# Fitting a minibinder to an Oceanospirillaceae DNA-binding protein

The surface to be covered on this Oceanospirillaceae DNA-binding protein spans helices and loops, with alanines, a tyrosine and a leucine among charged side chains. A 71-residue minibinder lays two helices across it. All structures and outcomes here are computed, not measured.

Target: MSTPLDRFLLLLEVEGVKLPWLEERTGIKRKRWATVKAGSVEMRAAETEALAKLWPEYGYWLATGEELPEAGQISPMTKREQKRLKPTPKAG

Starting binder: QNEEEKREKIIRLARILKRALRKFKSILRRVRRRAGGGDGDEYRAAARLIIFTLPNIIPPLRKKLREILSQ

A model of the two together, with the target as the first chain:
């Protein structure tokens, strides 16, 4: 079973966002995000809430570790896979 | 048989909502235990997260249920 930190790390990896961007969008200081990311402090519900507000489609997954596809609640991996399955032309 | 399929769809929607609510309740209980009464901010933030997320879950399921019942 994943932890809140595991889910945060996966979200960062898949979305490709940087900590200064998170500070700008959430108002939570970049140093705070950095210590959470490093595992130096425990990830708190306020950080999870801030992420859920930015990506409402991940809210249930961020809170629980589970998806609820019937209500549009997915994980970043599921969102990436859905995009991957779309036909894309090969770039030269 | 159409009535039976309709009943099965309703039960599935109810199960989905019930699971989500059970998970949220479990989260609040765990946070309360860990807070020990001295970390009310953590409990309140967990509650806000749930209150924020429920509007994304409940209305789509409720709408599907109403559609089934009105057929």
């Amino acid at each position: 079973m994943s932890t809140p930190l595991d889910r945060f790390l996966l979200l960062l990896e898949v979305e490709g966002v940087k900590l200064p961007w998170l500070e700008e969008r959430t108002g939570i200081k970049r140093k705070r995000w950095a210590t959470v990311k490093a595992g130096s402090v425990e990830m708190r519900a306020a950080e999870t809430e801030a992420l859920a507000k930015l990506w409402p489609e991940y809210g249930y997954w961020l809170a629980t570790g589970e998806e609820l596809p019937e209500a549009g609640q997915i994980s970043p991996m599921t969102k990436r896979e859905q995009k991957r399955l779309k036909p894309t032309p090969k770039a030269g | 048989q159409n009535e039976e399929e309709k009943r099965e769809k309703i039960i599935r929607l109810a199960r989905i909502l019930k699971r989500a609510l059970r998970k949220f309740k479990s989260i609040l209980r765990r946070v309360r235990r860990r807070a020990g009464g001295g970390d009310g901010d953590e409990y309140r933030a967990a509650a806000r997260l749930i209150i924020f997320t429920l509007p994304n879950i409940i209305p789509p399921l409720r709408k599907k249920l109403r559609e089934i019942l009105s057929q």

Each variant edits the current lead, the best binder so far, and replaces it only by ranking better.

## 1. Positions 24 and 45

Are F to Y at position 24 and A to Y at position 45 neutral for predicted binding? No, they are strongly detrimental. Y24 adds target T64, while Y45 trades target A46 for M43 and R44. Binder R34 loses its salt bridge to target E42, and binder E42 its backbone hydrogen bond to target A45, perhaps because the added bulk shifts the binder.

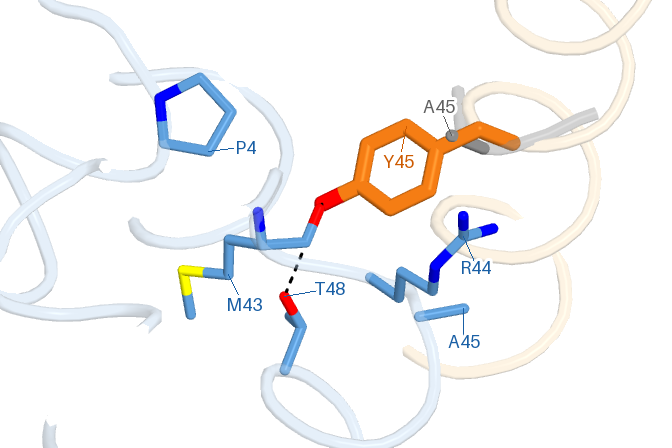
A to Y at position 45 near target M43, R44 and A45, with the old binder laid onto the new pose (old side chain gray, new orange, target blue). Here and below, any dashes link polar atoms that lie close in one sampled model; the text counts only contacts that most of the models share.

## 2. Positions 16, 20, 27 and 42

Are I to T at position 16, A to V at 20, I to N at 27 and E to Q at 42 likely to strengthen binding? No, they probably weaken it. T16 keeps its partners and V20 adds target L68, but N27 gives up most packing against target A63 and T64. Uncharged Q42 loses both the salt bridge to target R44 and the backbone hydrogen bond.

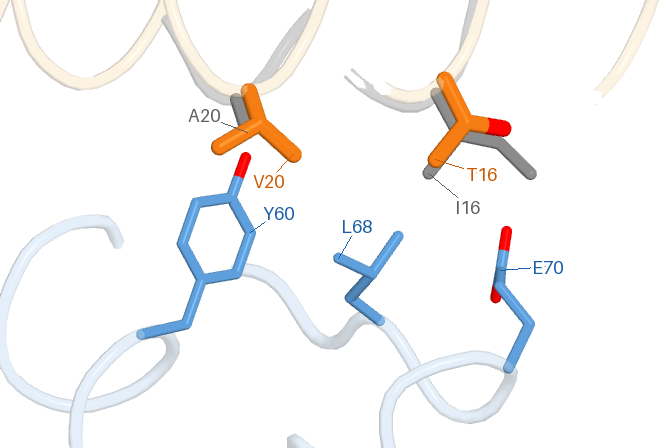
I to T at position 16 and A to V at 20, beside target Y60, L68 and E70.

## 3. Positions 27 and 42

Do I to V at position 27 and E to D at position 42 help or hurt? They help in the prediction, and both carry forward. V27 keeps target T64 but releases A63, and D42 retains the bonds to target R44 and A45. Binder R19 gains a salt bridge to target E66. Shorter side chains with the same chemistry may seat the helices better.

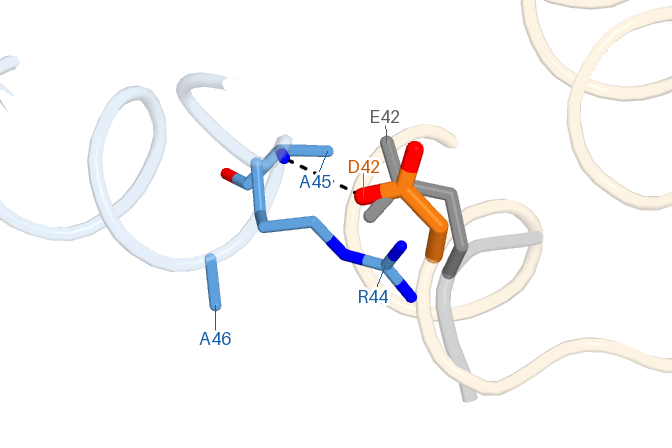
E to D at position 42, beside target R44, A45 and A46.

## 4. Positions 23 and 52

Are K to Q at position 23 and F to L at position 52 neutral for predicted binding? Yes, roughly. Q23 loses the salt bridge to target E66, and L52 no longer reaches target P56. Both keep their other packing, which may suffice.

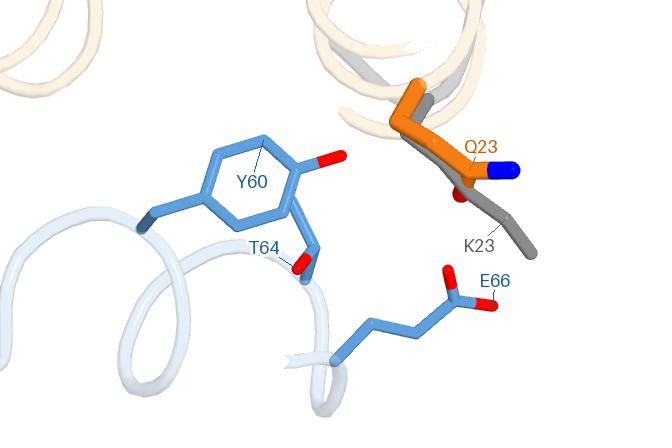
K to Q at position 23, beside target Y60, T64 and E66.

## 5. Positions 27 and 64

Are V to I at position 27 and K to Q at position 64 likely to strengthen binding? No, they are predicted to weaken it greatly. I27 regains target A63, while Q64 replaces packing against target E70 with a hydrogen bond to its backbone. These contacts do not explain so large a drop.

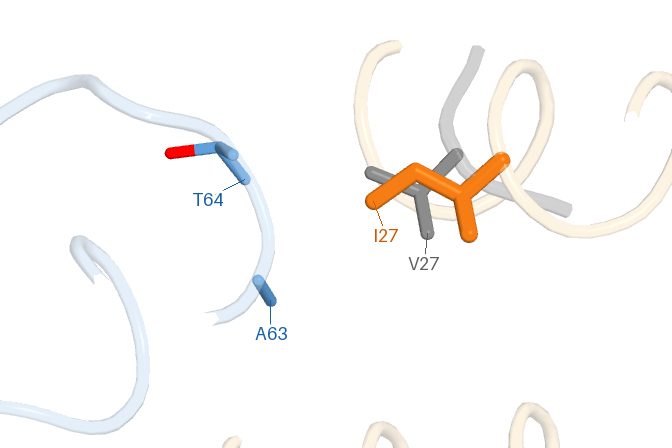
V to I at position 27, beside target A63 and T64.

## 6. Positions 23 and 24

Do K to L at position 23 and F to L at position 24 help or hurt? They help predicted binding and join the current lead. L23 loses target Y60 and the E66 salt bridge, while L24 keeps target Y60 and T64. Leucine may fit there better than a rigid ring, though neither edit is tested alone.

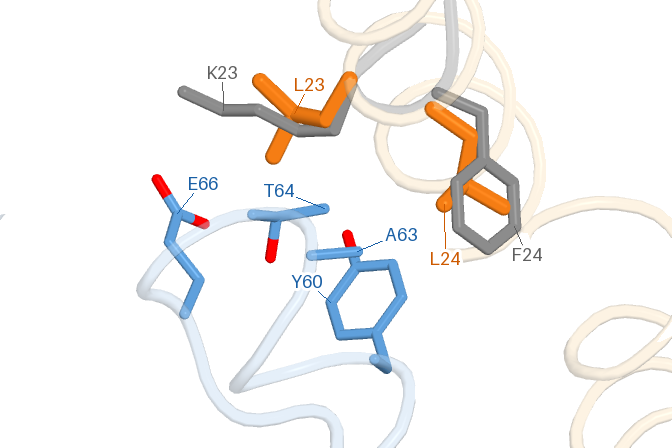
K to L at position 23 and F to L at 24, beside target Y60, T64 and E66.

## 7. Positions 23 and 50

Are L to K at position 23 and I to V at position 50 neutral for modelled binding? Yes, about neutral. K23 restores the salt bridge to target E66 as binder L24 loses target T64, possibly an even trade. Position 50 has no steady target partner either way.

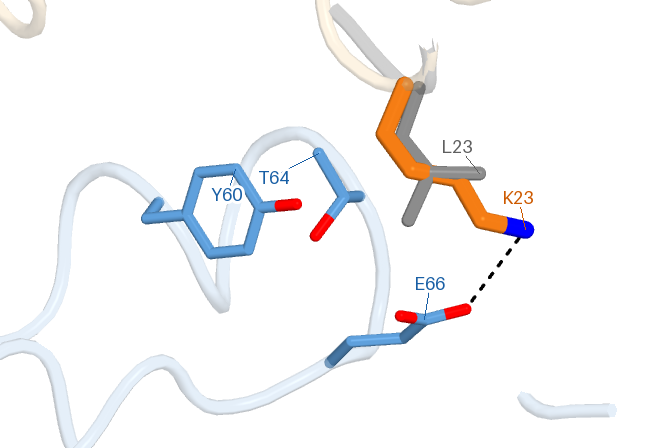
L to K at position 23, beside target Y60, T64 and E66.

## 8. Positions 27 and 60

Are V to I at position 27 and P to V at position 60 likely to strengthen binding? No, they probably weaken it. I27 rests against target A63, which valine only grazes, and V60 keeps target A71. Restoring isoleucine again accompanies a decline, suggesting that its extra bulk fits poorly.

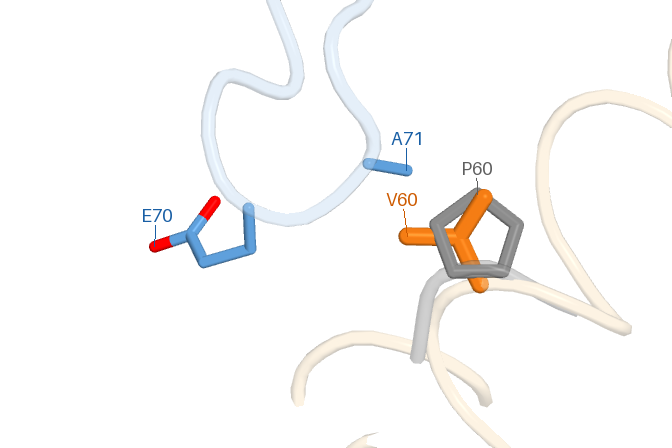
P to V at position 60, beside target E70 and A71.

## 9. Positions 42 and 64

Do D to G at position 42 and K to R at position 64 help or hurt? They hurt badly in the prediction, which cannot place the binder reliably. Glycine removes the acid that pairs with target R44 and may loosen the helix. That seems a likelier cause than the charge-preserving edit beside target E70.

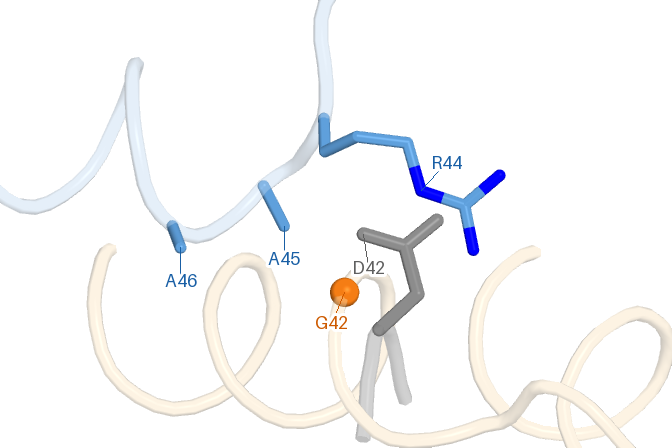
D to G at position 42 near target R44 and A45, with the variant laid onto the earlier pose.

## 10. Positions 23, 46, 52 and 60

Are L to K at position 23, A to I at 46, F to D at 52 and P to K at 60 neutral for predicted binding? No, they are highly detrimental. K23 pairs with target E66, I46 leans on target A45, and K60 keeps target A71. D52, however, abandons target A52, K53 and P56 and puts negative charge near target E49, a plausible source of repulsion.

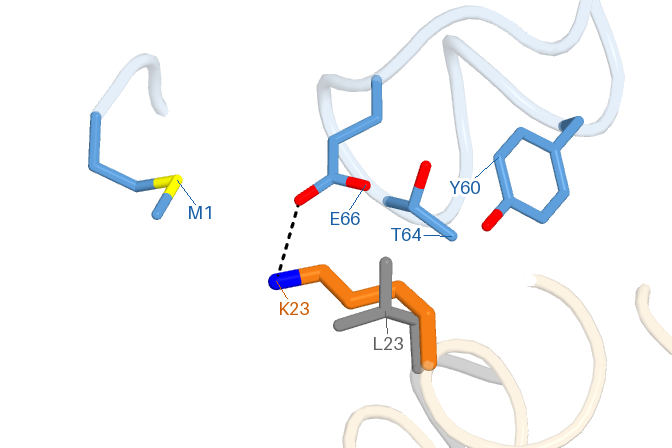
L to K at position 23, beside target M1, Y60, T64 and E66.

## 11. Positions 12, 23, 35 and 59

Are R to H at position 12, L to K at 23, A to S at 35 and P to A at 59 likely to strengthen binding? Yes, that is the prediction, and all four carry forward. H12 loses a salt bridge to target E70, while K23 regains target Y60 and the E66 bridge. Positions 35 and 59 lack steady target contacts, but removing a proline may stabilize the second helix.

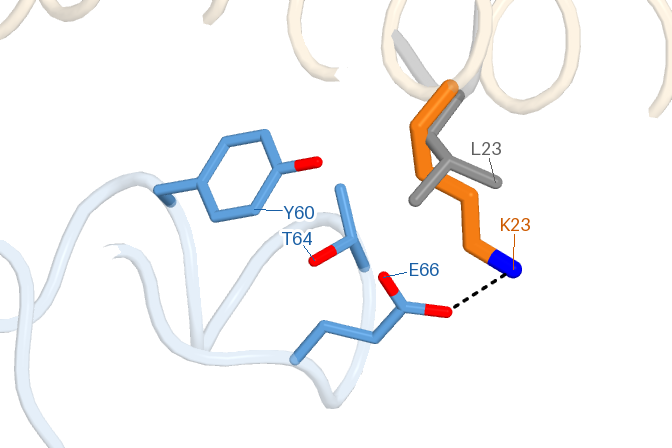
L to K at position 23, beside target Y60, T64 and E66.

## 12. Positions 16 and 23

Do I to V at position 16 and K to R at position 23 help or hurt predicted binding? Neither. V16 still meets target L68 and E70, and R23 keeps lysine's packing and its bridge to target E66, as their similar chemistry would suggest.

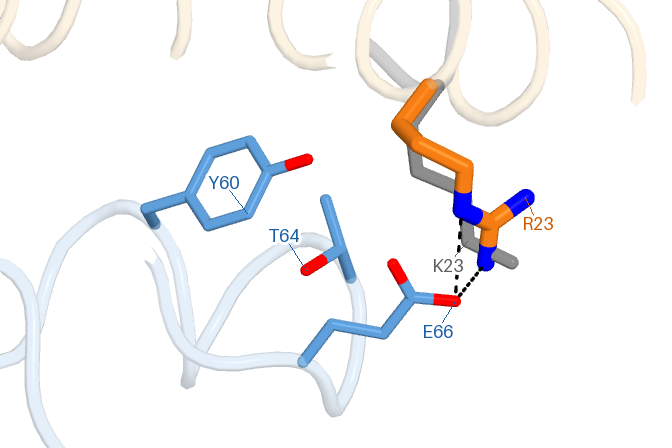
K to R at position 23, beside target Y60, T64 and E66.

## 13. Positions 4 and 18

Are E to A at position 4 and K to A at position 18 neutral for computed binding? Yes, essentially. Neither position engages the target steadily before or after, so these charges appear dispensable.

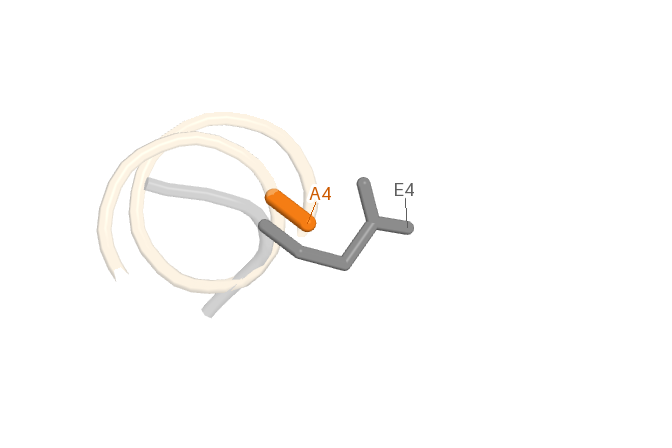
E to A at position 4, with no target residue close enough to draw.

## 14. Positions 1 and 25

Are Q to H at position 1 and K to G at position 25 likely to strengthen binding? No, they are predicted to be neutral. Neither position gains or loses a lasting target contact. Glycine can destabilize a helix, but no clear cost appears here.

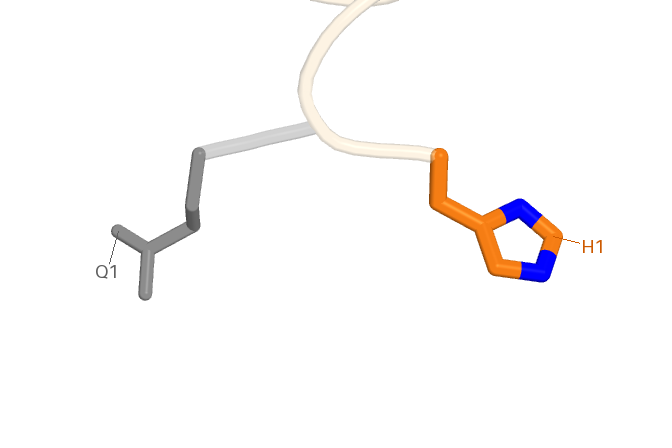
Q to H at position 1, with the old binder laid onto the new pose and no target residue nearby.

## 15. Positions 20, 24, 48 and 57

Do A to V at position 20, L to I at 24, R to Y at 48 and I to L at 57 help or hurt? They hurt predicted binding severely, leaving no trustworthy placement. In the current lead, A20, L24 and I57 all touch target Y60, and R48 pairs with target E49. Reshaping that cluster while removing the charge may disrupt both patches.

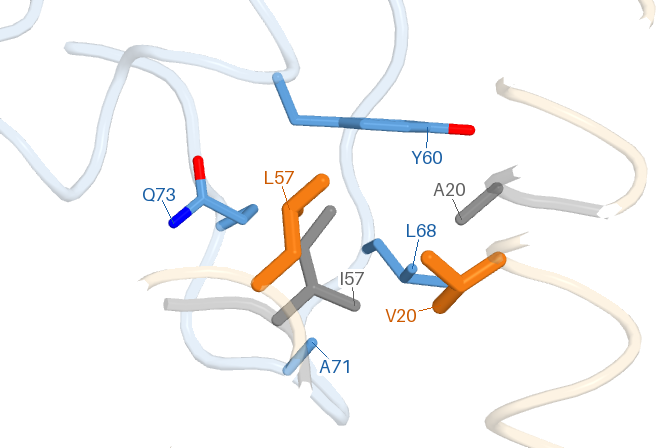
I to L at position 57 and A to V at 20, beside target Y60, L68 and A71.

## 16. Positions 60 and 70

Are P to T at position 60 and S to A at position 70 neutral for predicted binding? Yes, nearly. T60 keeps target A71 and adds a hydrogen bond to its backbone, without evident benefit. Binder position 70 remains without a steady partner.

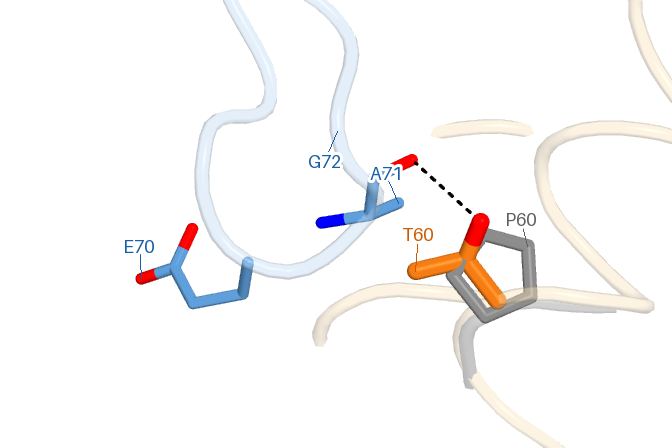
P to T at position 60, beside target E70, A71 and G72.

## The best design and what the target wants

Variant 11 is the best overall, ranking far above the start with a confidently predicted interface. It differs from the starting binder by H12, L24, V27, S35, D42 and A59.

Final binder: QNEEEKREKIIHLARILKRALRKLKSVLRRVRRRSGGGDGDDYRAAARLIIFTLPNIIAPLRKKLREILSQ

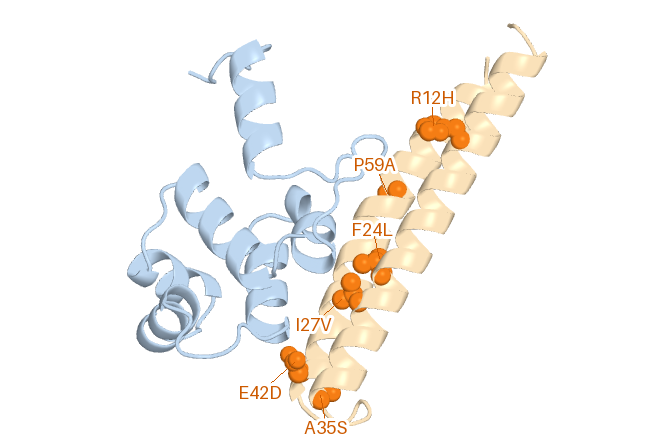
The final complex, with the target pale blue, the binder pale orange and side chains that differ from the start as orange spheres.

The predictions favor a largely nonpolar core. Binder A20, L24, T53 and I57 surround target Y60, while binder I16, P60 and L61 cover the target loop from L68 to A71. Binder V27 and L49 meet target T64 and A63 respectively, and binder F52 covers target A52, K53 and P56. Modest size seems preferable at binder positions 27 and 45, and a hydrophobic side chain at 52.

Around this core, they favor complementary charges: binder D42 with target R44, binder R48 with target E49, and binder R34 with target E42. Binder position 23 is more forgiving, and its salt bridge appears optional.

They argue against removing the acid at binder position 42, adding one at 52, placing a large ring at 45, or reshaping the cluster around target Y60 while dropping binder R48. Because every variant combines edits, each single-position preference remains an inference.